This site poses a problem of mixed chemistry. The target, a tail assembly chaperone from Microbacterium sp. ZXX196, presents leucine, isoleucine and phenylalanine side chains among acidic and basic ones, so a binder has to cover greasy surface while accommodating the charges around it.

Target sequence: MAETAKKRPQDHKPKAPEKVEITIGDRTVPGKKVVVDGIEVRVPDEALDDFELLDDIRGFQDAQDASRLPSLVRRLVGAEWKTVMDGLRDKETGRVGVERASTFVMDLFEALAPNS

The starting design, a 69-residue helical minibinder: SEEELEEELEEEAEELIEEAIANGAEPIEILGAAFAFLRRLEREGIPQKILNRVFSFMLDLIEEFIARQ

Co-folded model of the target and the binder:
Amino acid sequence: MAETAKKRPQDHKPKAPEKVEITIGDRTVPGKKVVVDGIEVRVPDEALDDFELLDDIRGFQDAQDASRLPSLVRRLVGAEWKTVMDGLRDKETGRVGVERASTFVMDLFEALAPNS
Amino acid sequence: SEEELEEELEEEAEELIEEAIANGAEPIEILGAAFAFLRRLEREGIPQKILNRVFSFMLDLIEEFIARQ
């Protein structure tokens, strides 16, 4: 856990994440919209009803196991996978770095916190 | 002792999660609050082993809440 920390005054925290509707196939479900690392991400409210995602989250945090990140991100952002990867991709190398992806995930979860 | 510290942190974590539930937060928002709490504890110097146990405790509570939905 050696990523650069940003310190924010409490009075600059955004309010609760924006409520949105998300189309998944032929369903419309409620979700939240946040912007992380310049990338607009929509996460369904029902995303955590997924034991494989919960397992990836435990592995990522418990073991500091970055190898869980690809599966974790795919399950968390779903159909937005390509958009998120494009936003994280380094234009000069063409790679999505592990450290940037790890920071993105932690920032994404924190952005989803109510009134944090 | 480490055991006493972990217990105190778990009590604080449980209160955090219960408050979020009472305020109508969705499970994904509660997980967000759990991560924010962990990052705060990390900045306070709590050892990683304790952070992992507290997170596992929080995730257990969140999973239980999801099952009741």

Nothing here has been assayed: the structures and all effects on binding are a model's predictions. The binder meets the target through its second and third helices and the loop before the second. Every edit is to the binder, and each variant is built on and compared with the best design so far.

## Variant 1: L38M, Q48R, L59T

L38, in helix 2, rests against the target's Q61. In helix 3, Q48 grazes the target's Q61 and Q64, and L59 lies along its R58. The variant is a far poorer predicted binder. R48 gains a hydrogen bond to the Q61 backbone, but M38 nearly loses Q61. T59 still meets R58, though a small polar side chain probably covers it less well. The blame cannot be assigned to one edit.

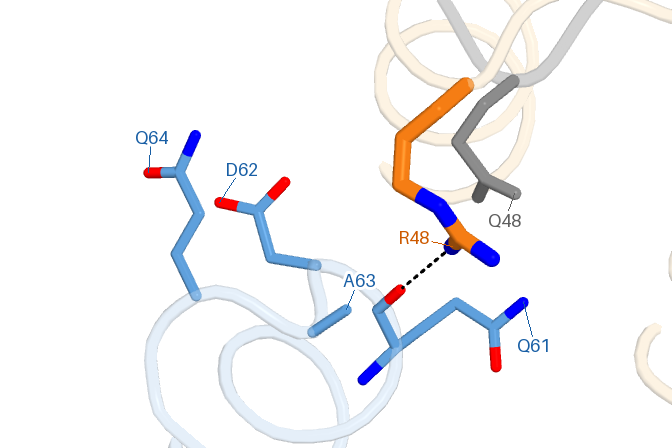
Q48R near the target's Q61, D62 and Q64, with the old side chain gray, the new one orange and target residues blue. Each close-up shows one of several predicted models, with close polar atoms joined by dashes; only those that persist from model to model count as bonds in the text.

## Variant 2: L31W, S56E, I66W

L31, in helix 2, contacts the target's L48 and F109. In helix 3, S56 hydrogen-bonds to the target's R58 and I66 touches its L48. Together these edits come out far behind in the prediction. W31 trades F109 for L54 and I57, while W66 makes only glancing contact. E56 forms a salt bridge with R58 but also sits by the target's D62, where like charges may repel. Any of these could contribute.

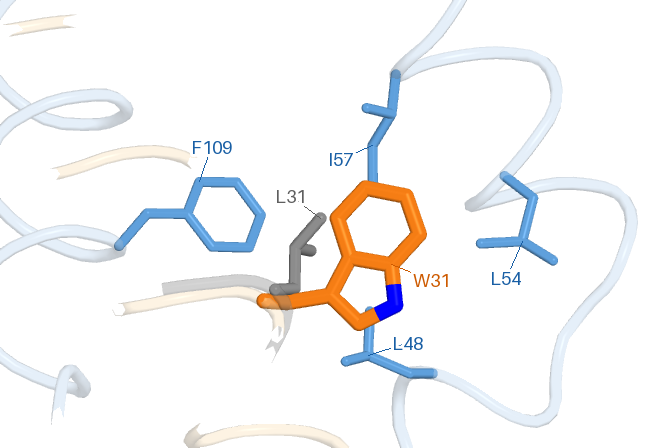
L31W beside the target's L48, L54, I57 and F109.

## Variant 3: E26A

The loop residue E26 lies against the target's D45, acid beside acid. With alanine there, predicted binding is essentially unchanged, and the edit is not kept. A26 retains the contact without the charge, so the apparent repulsion seems to cost little, perhaps because water screens it.

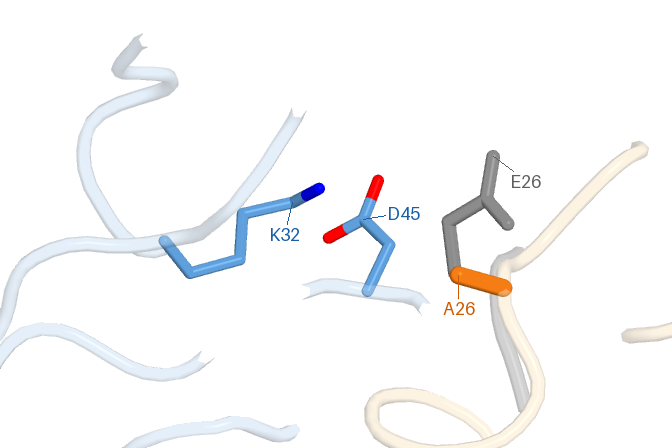
E26A with the target's K32 and D45.

## Variant 4: F35L, R39K

Both positions are in helix 2. F35 sits against the target's I57 and F109, while R39 lies over its M106 and forms salt bridges with D107 and E110. The pair is predicted to destabilize the complex substantially. L35 keeps only F109, and K39 only the bridge to E110. Lysine preserves the charge but lacks arginine's broad guanidinium group, which may matter for spanning neighboring acids, though neither edit is tested alone.

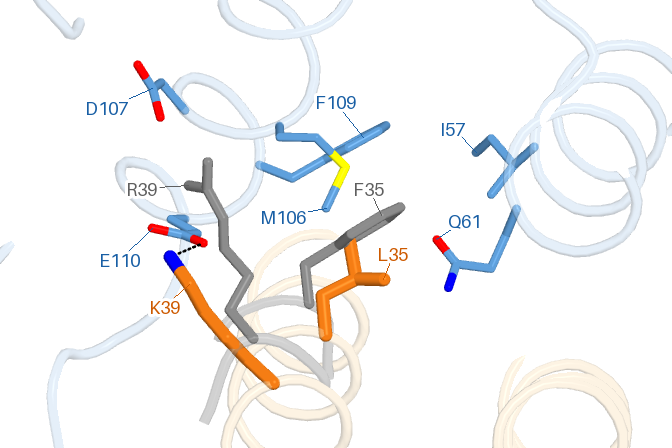
F35L and R39K among the target's I57, M106, D107, F109 and E110.

## Variant 5: A33V, L38Q, D60M

In helix 2, A33 brushes the target's A113 and P114, and L38 meets its Q61. D60, in helix 3, makes a salt bridge with the target's R58. The prediction is about level, and the starting design stays. V33 settles against P114 and Q38 hydrogen-bonds to Q61, while M60 gives up the bridge. Either gains offset the loss or all are minor.

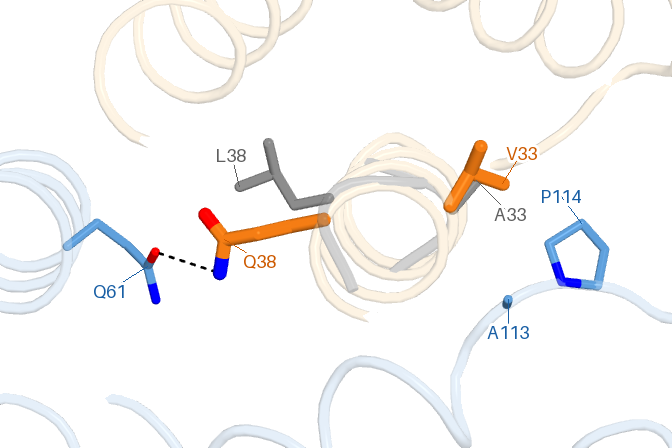
A33V and L38Q with the target's Q61, A113 and P114.

## Variant 6: E26T, F55D

E26 is the loop acid next to the target's D45, and F55, in helix 3, covers the target's I57 and Q61. This variant is expected to be a weaker binder. T26 still touches D45, but D55 loses the ring's contacts and brings a negative charge near the target's D62. Since alanine at 26 made little difference, F55D is the likelier cause.

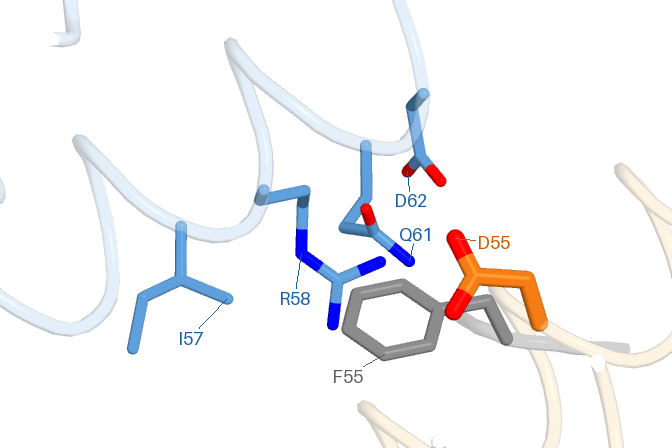
F55D near the target's I57, R58, Q61 and D62.

## Variant 7: P27K, N52P

P27, at the start of helix 2, touches the target's L48. N52, in helix 3, lies against the target's D62 and hydrogen-bonds to its backbone. The result is a poorer predicted binder. K27 still reaches L48, whereas P52 loses the hydrogen bond and most of the contact. Proline cannot donate such a bond and can strain a helix, a plausible but unisolated explanation.

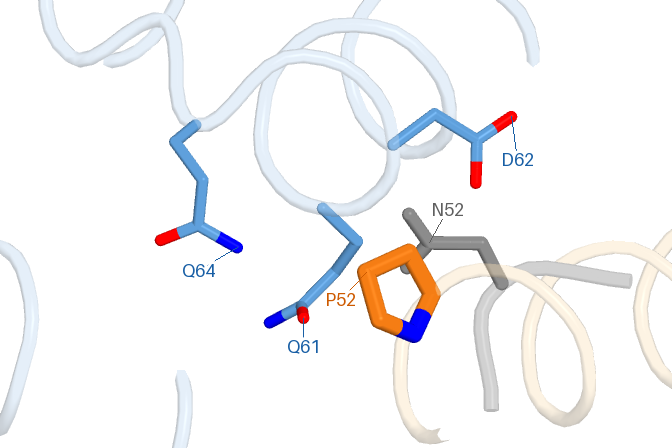
N52P beside the target's Q61, D62 and Q64.

## Variant 8: E63I

E63, in helix 3, touches the target's L54 and forms a salt bridge with its R58. Isoleucine leaves the prediction about where it was and is not carried forward. I63 keeps the L54 contact without the bridge, suggesting that this charge pair is dispensable, at least while the binder's D60 still engages R58.

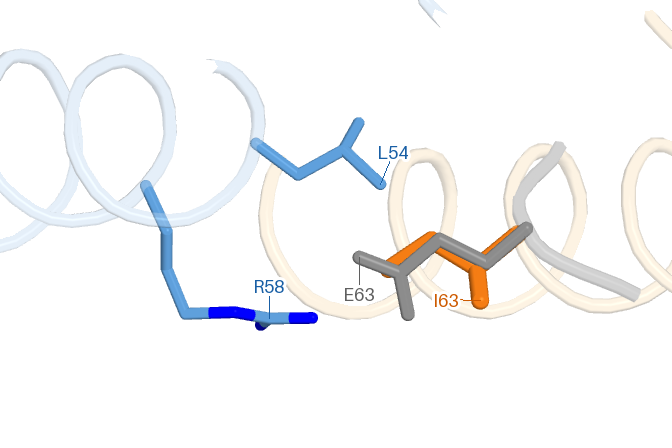
E63I with the target's L54 and R58.

## Variant 9: E29W, R39Y

In helix 2, E29 lies between the target's K32 and P114, and R39 engages its M106, D107 and E110. With aromatics at both positions, the variant is expected to be a much weaker binder. The model cannot place it reliably, so there are no new contacts to read. Losing charges that complement the target, or adding bulk, could be responsible.

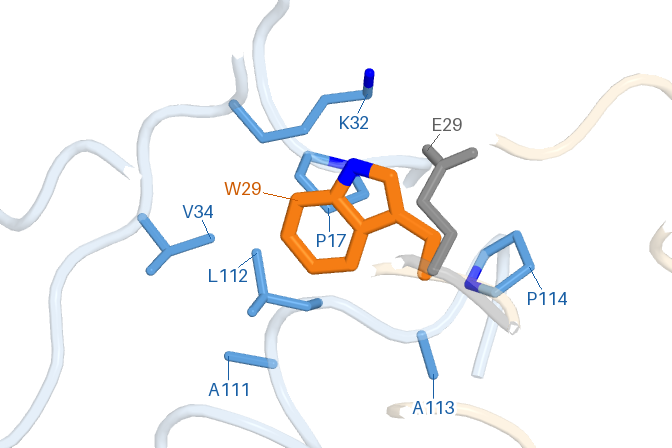
E29W, with the variant superimposed on the earlier design's pose, near the target's K32, L112, A113 and P114.

## Variant 10: E29F, E42T, L59H

E29 contacts the target's K32 and P114, and L59 its R58, while E42 in helix 2 has no consistent partner. This combination falls far behind in the prediction. Again no trustworthy binding arrangement emerges. An aromatic at 29 is common to this variant and the previous one, which casts suspicion on it without isolating it.

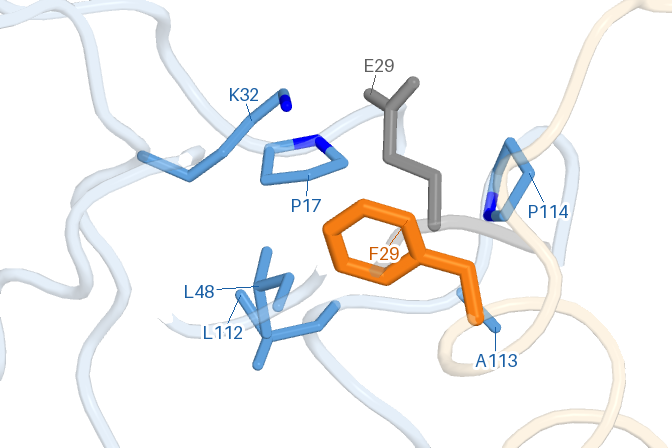
E29F near the target's K32, L112, A113 and P114.

## Variant 11: A25Y, P27A

A25, in the loop, only skims the target's P114, and P27 rests on its L48. The variant is a better predicted binder and becomes the best design so far, with both edits carried forward. Y25 now lies against P114, while A27 has only slight contact with L48. Aromatic rings stack well on proline, so the tyrosine is an attractive explanation, but removing the binder's proline may also help the start of helix 2 settle.

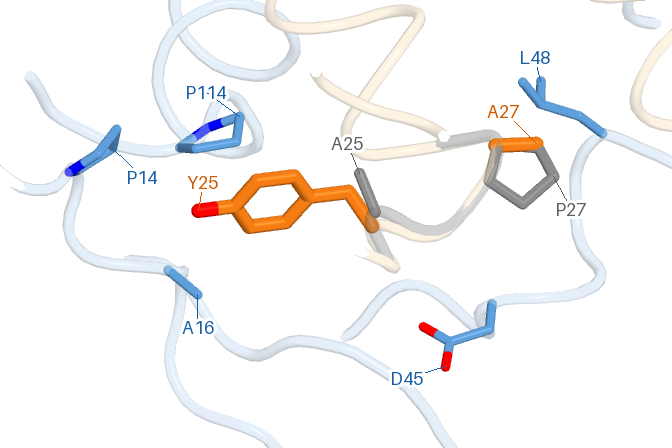
A25Y and P27A with the target's D45, L48 and P114.

## Variant 12: F35D

F35 sits against the target's hydrophobic I57 and F109. Aspartate in its place is predicted to destabilize the complex. D35 keeps F109 but loses I57. The likely cost is putting a carboxylate, which needs water or a polar partner, against nonpolar surface and near the target's E110.

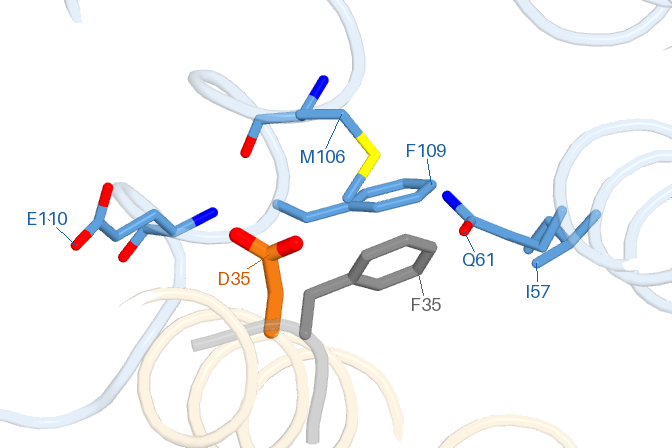
F35D among the target's I57, M106, F109 and E110.

## Variant 13: I28A

I28, early in helix 2, nestles among the target's V43, L48 and L112. Trimming it to alanine gives a far poorer predicted binder. The model no longer finds a dependable placement for the complex. Because the edit comes alone, this is good evidence that I28 is an anchor, probably filling a hydrophobic hollow that a methyl group leaves empty.

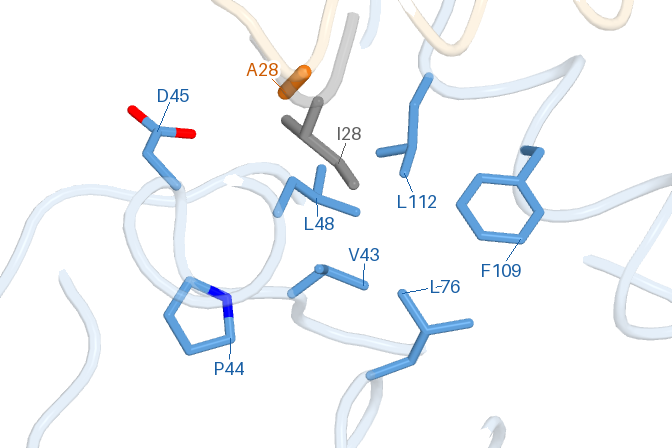
I28A with the target's V43, L48, L76, F109 and L112.

## Variant 14: L31W

L31 touches the target's L48 and F109, and this time tryptophan is the only edit. It comes out ahead in the prediction and joins the best design so far. W31 keeps both partners and adds I57, so the larger ring presumably covers more of the hydrophobic patch. The result in variant 2 may therefore reflect the accompanying edits, although the design then also lacked Y25 and A27.

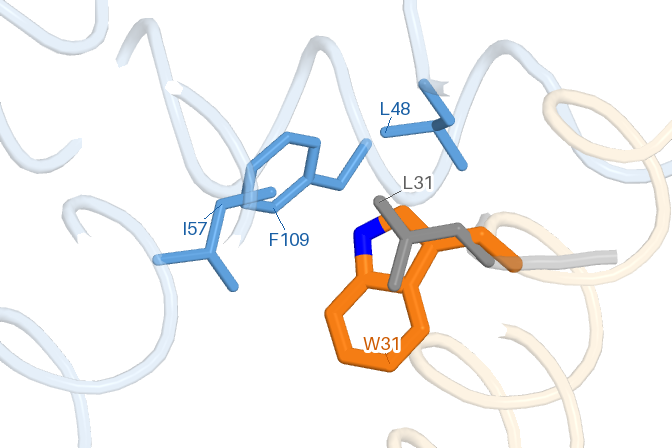
L31W against the target's L48, I57 and F109.

## Variant 15: L59Q, E63D

In helix 3, L59 lies along the target's R58, and E63 contacts its L54 and pairs with R58. The variant is expected to be a much weaker binder. Q59 adds a hydrogen bond to R58, and D63 keeps the salt bridge but loses L54. The binder's S56 also loses its bond to R58, and I66 leaves the target's L48. Given that isoleucine was tolerated at 63, nonpolar coverage here seems worth more than extra polar bonding.

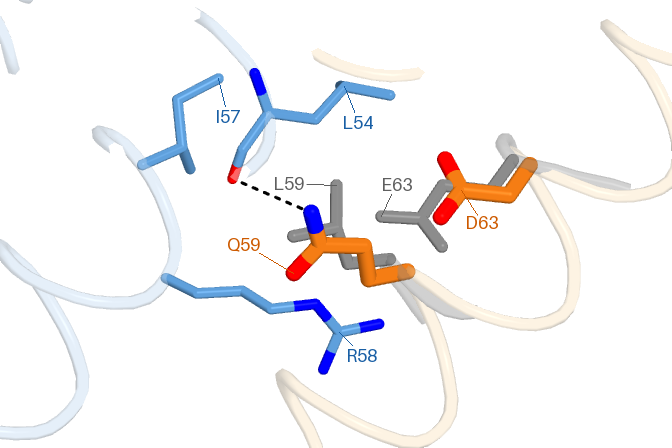
L59Q and E63D with the target's L54, I57 and R58.

## Variant 16: W31L, F35V, L59F

In the best design so far, W31 contacts the target's L48, I57 and F109, F35 contacts M106, F109 and E110, and L59 meets R58. The edits together are predicted to stabilize the complex, and all are kept. The restored L31 gives up I57 and V35 gives up M106, but F59 spreads across L54, I57 and R58. Coverage of I57 thus passes from helix 2 to helix 3. The smaller side chains may make room for the new ring, though no single edit can take the credit.

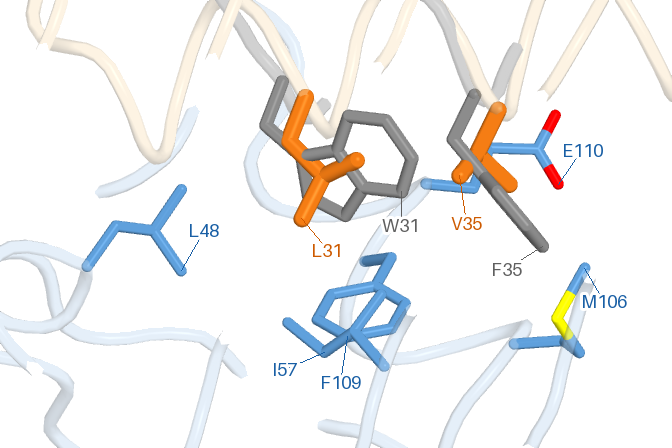
F35V and W31L with the target's L48, I57, M106, F109 and E110.

## Variant 17: I28M, A36H, R39K

Along helix 2, I28 contacts the target's V43, D45, L48 and L112, A36 touches E110, and R39 lies over M106 while bridging D107 and E110. This variant comes out behind in the prediction. H36 gains a hydrogen bond to E110, and K39 keeps both salt bridges, so lost charge pairing is not the explanation. M28 gains F109 but leaves V43 and D45. Flexible methionine may fit the hollow less snugly than branched isoleucine, although the other edits could contribute.

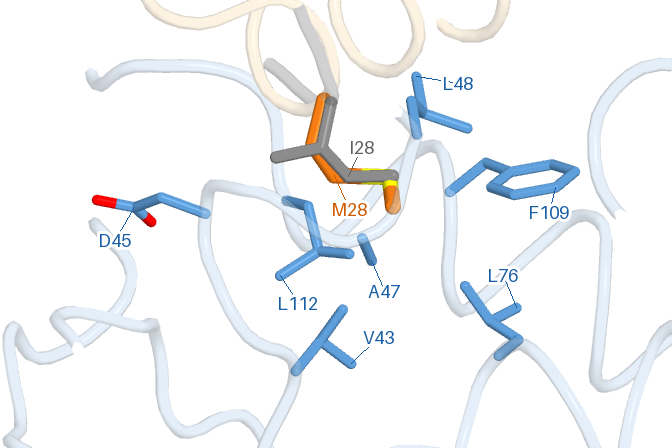
I28M among the target's V43, D45, L48, F109 and L112.

## Variant 18: F55S

F55 now rests mainly on the target's Q61. Serine there makes a poorer predicted binder. S55 only grazes Q61 and D62, and the binder's R39 loses some contact with the target's D107. Serine adds no charge, so lost bulk is the likely cost, and that would fit the aspartate in variant 6 as well.

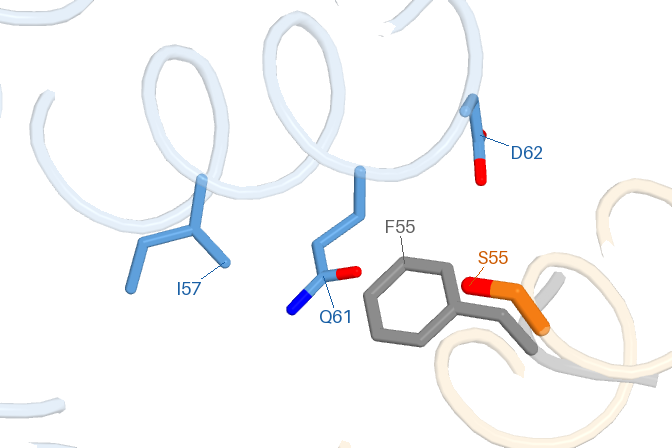
F55S near the target's I57, Q61 and D62.

## What this target wants

The best design overall is variant 16, which differs from the start by A25Y, P27A, F35V and L59F. It is a far better predicted binder than the starting design, and its interface is modelled with confidence.

Final sequence: SEEELEEELEEEAEELIEEAIANGYEAIEILGAAVAFLRRLEREGIPQKILNRVFSFMFDLIEEFIARQ

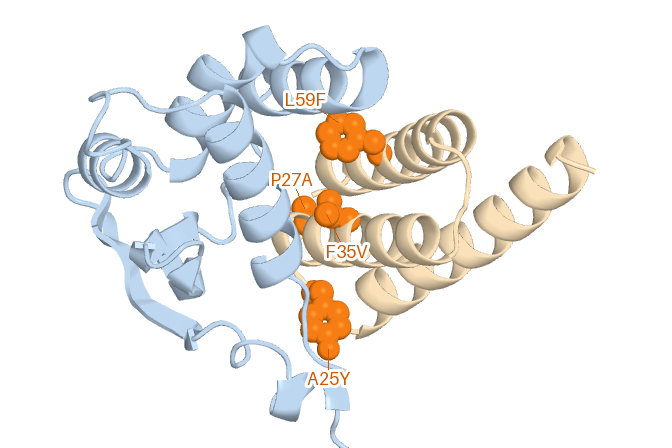
The whole final complex, with the target pale blue, the binder pale orange and side chains that differ from the start as orange spheres.

The predictions favor a hydrophobic center. Binder position 28 wants isoleucine against the target's V43, L48 and L112. Positions 31, 35 and 59 want nonpolar side chains that together cover the target's L48, L54, I57 and F109. Tryptophan at 31 helps on its own, but the preferred combination is L31, V35 and F59. Phenylalanine at 55 covers the target's Q61, and tyrosine at 25, introduced with alanine at 27, covers its P114.

At the rim, the predictions favor keeping the binder's E29 by the target's K32, R39 by D107 and E110, and N52 as a hydrogen-bonding residue, although these were only changed alongside other edits. The acids at binder positions 26 and 63, and perhaps 60, appear replaceable.

The things to avoid are alanine at 28, an acid at 35 and small polar residues at 55. On less direct evidence, so are aromatics at 29, proline at 52 and polar residues at 59. An added hydrogen bond or salt bridge is a poor guide here, since the predicted gains all come with new nonpolar contact.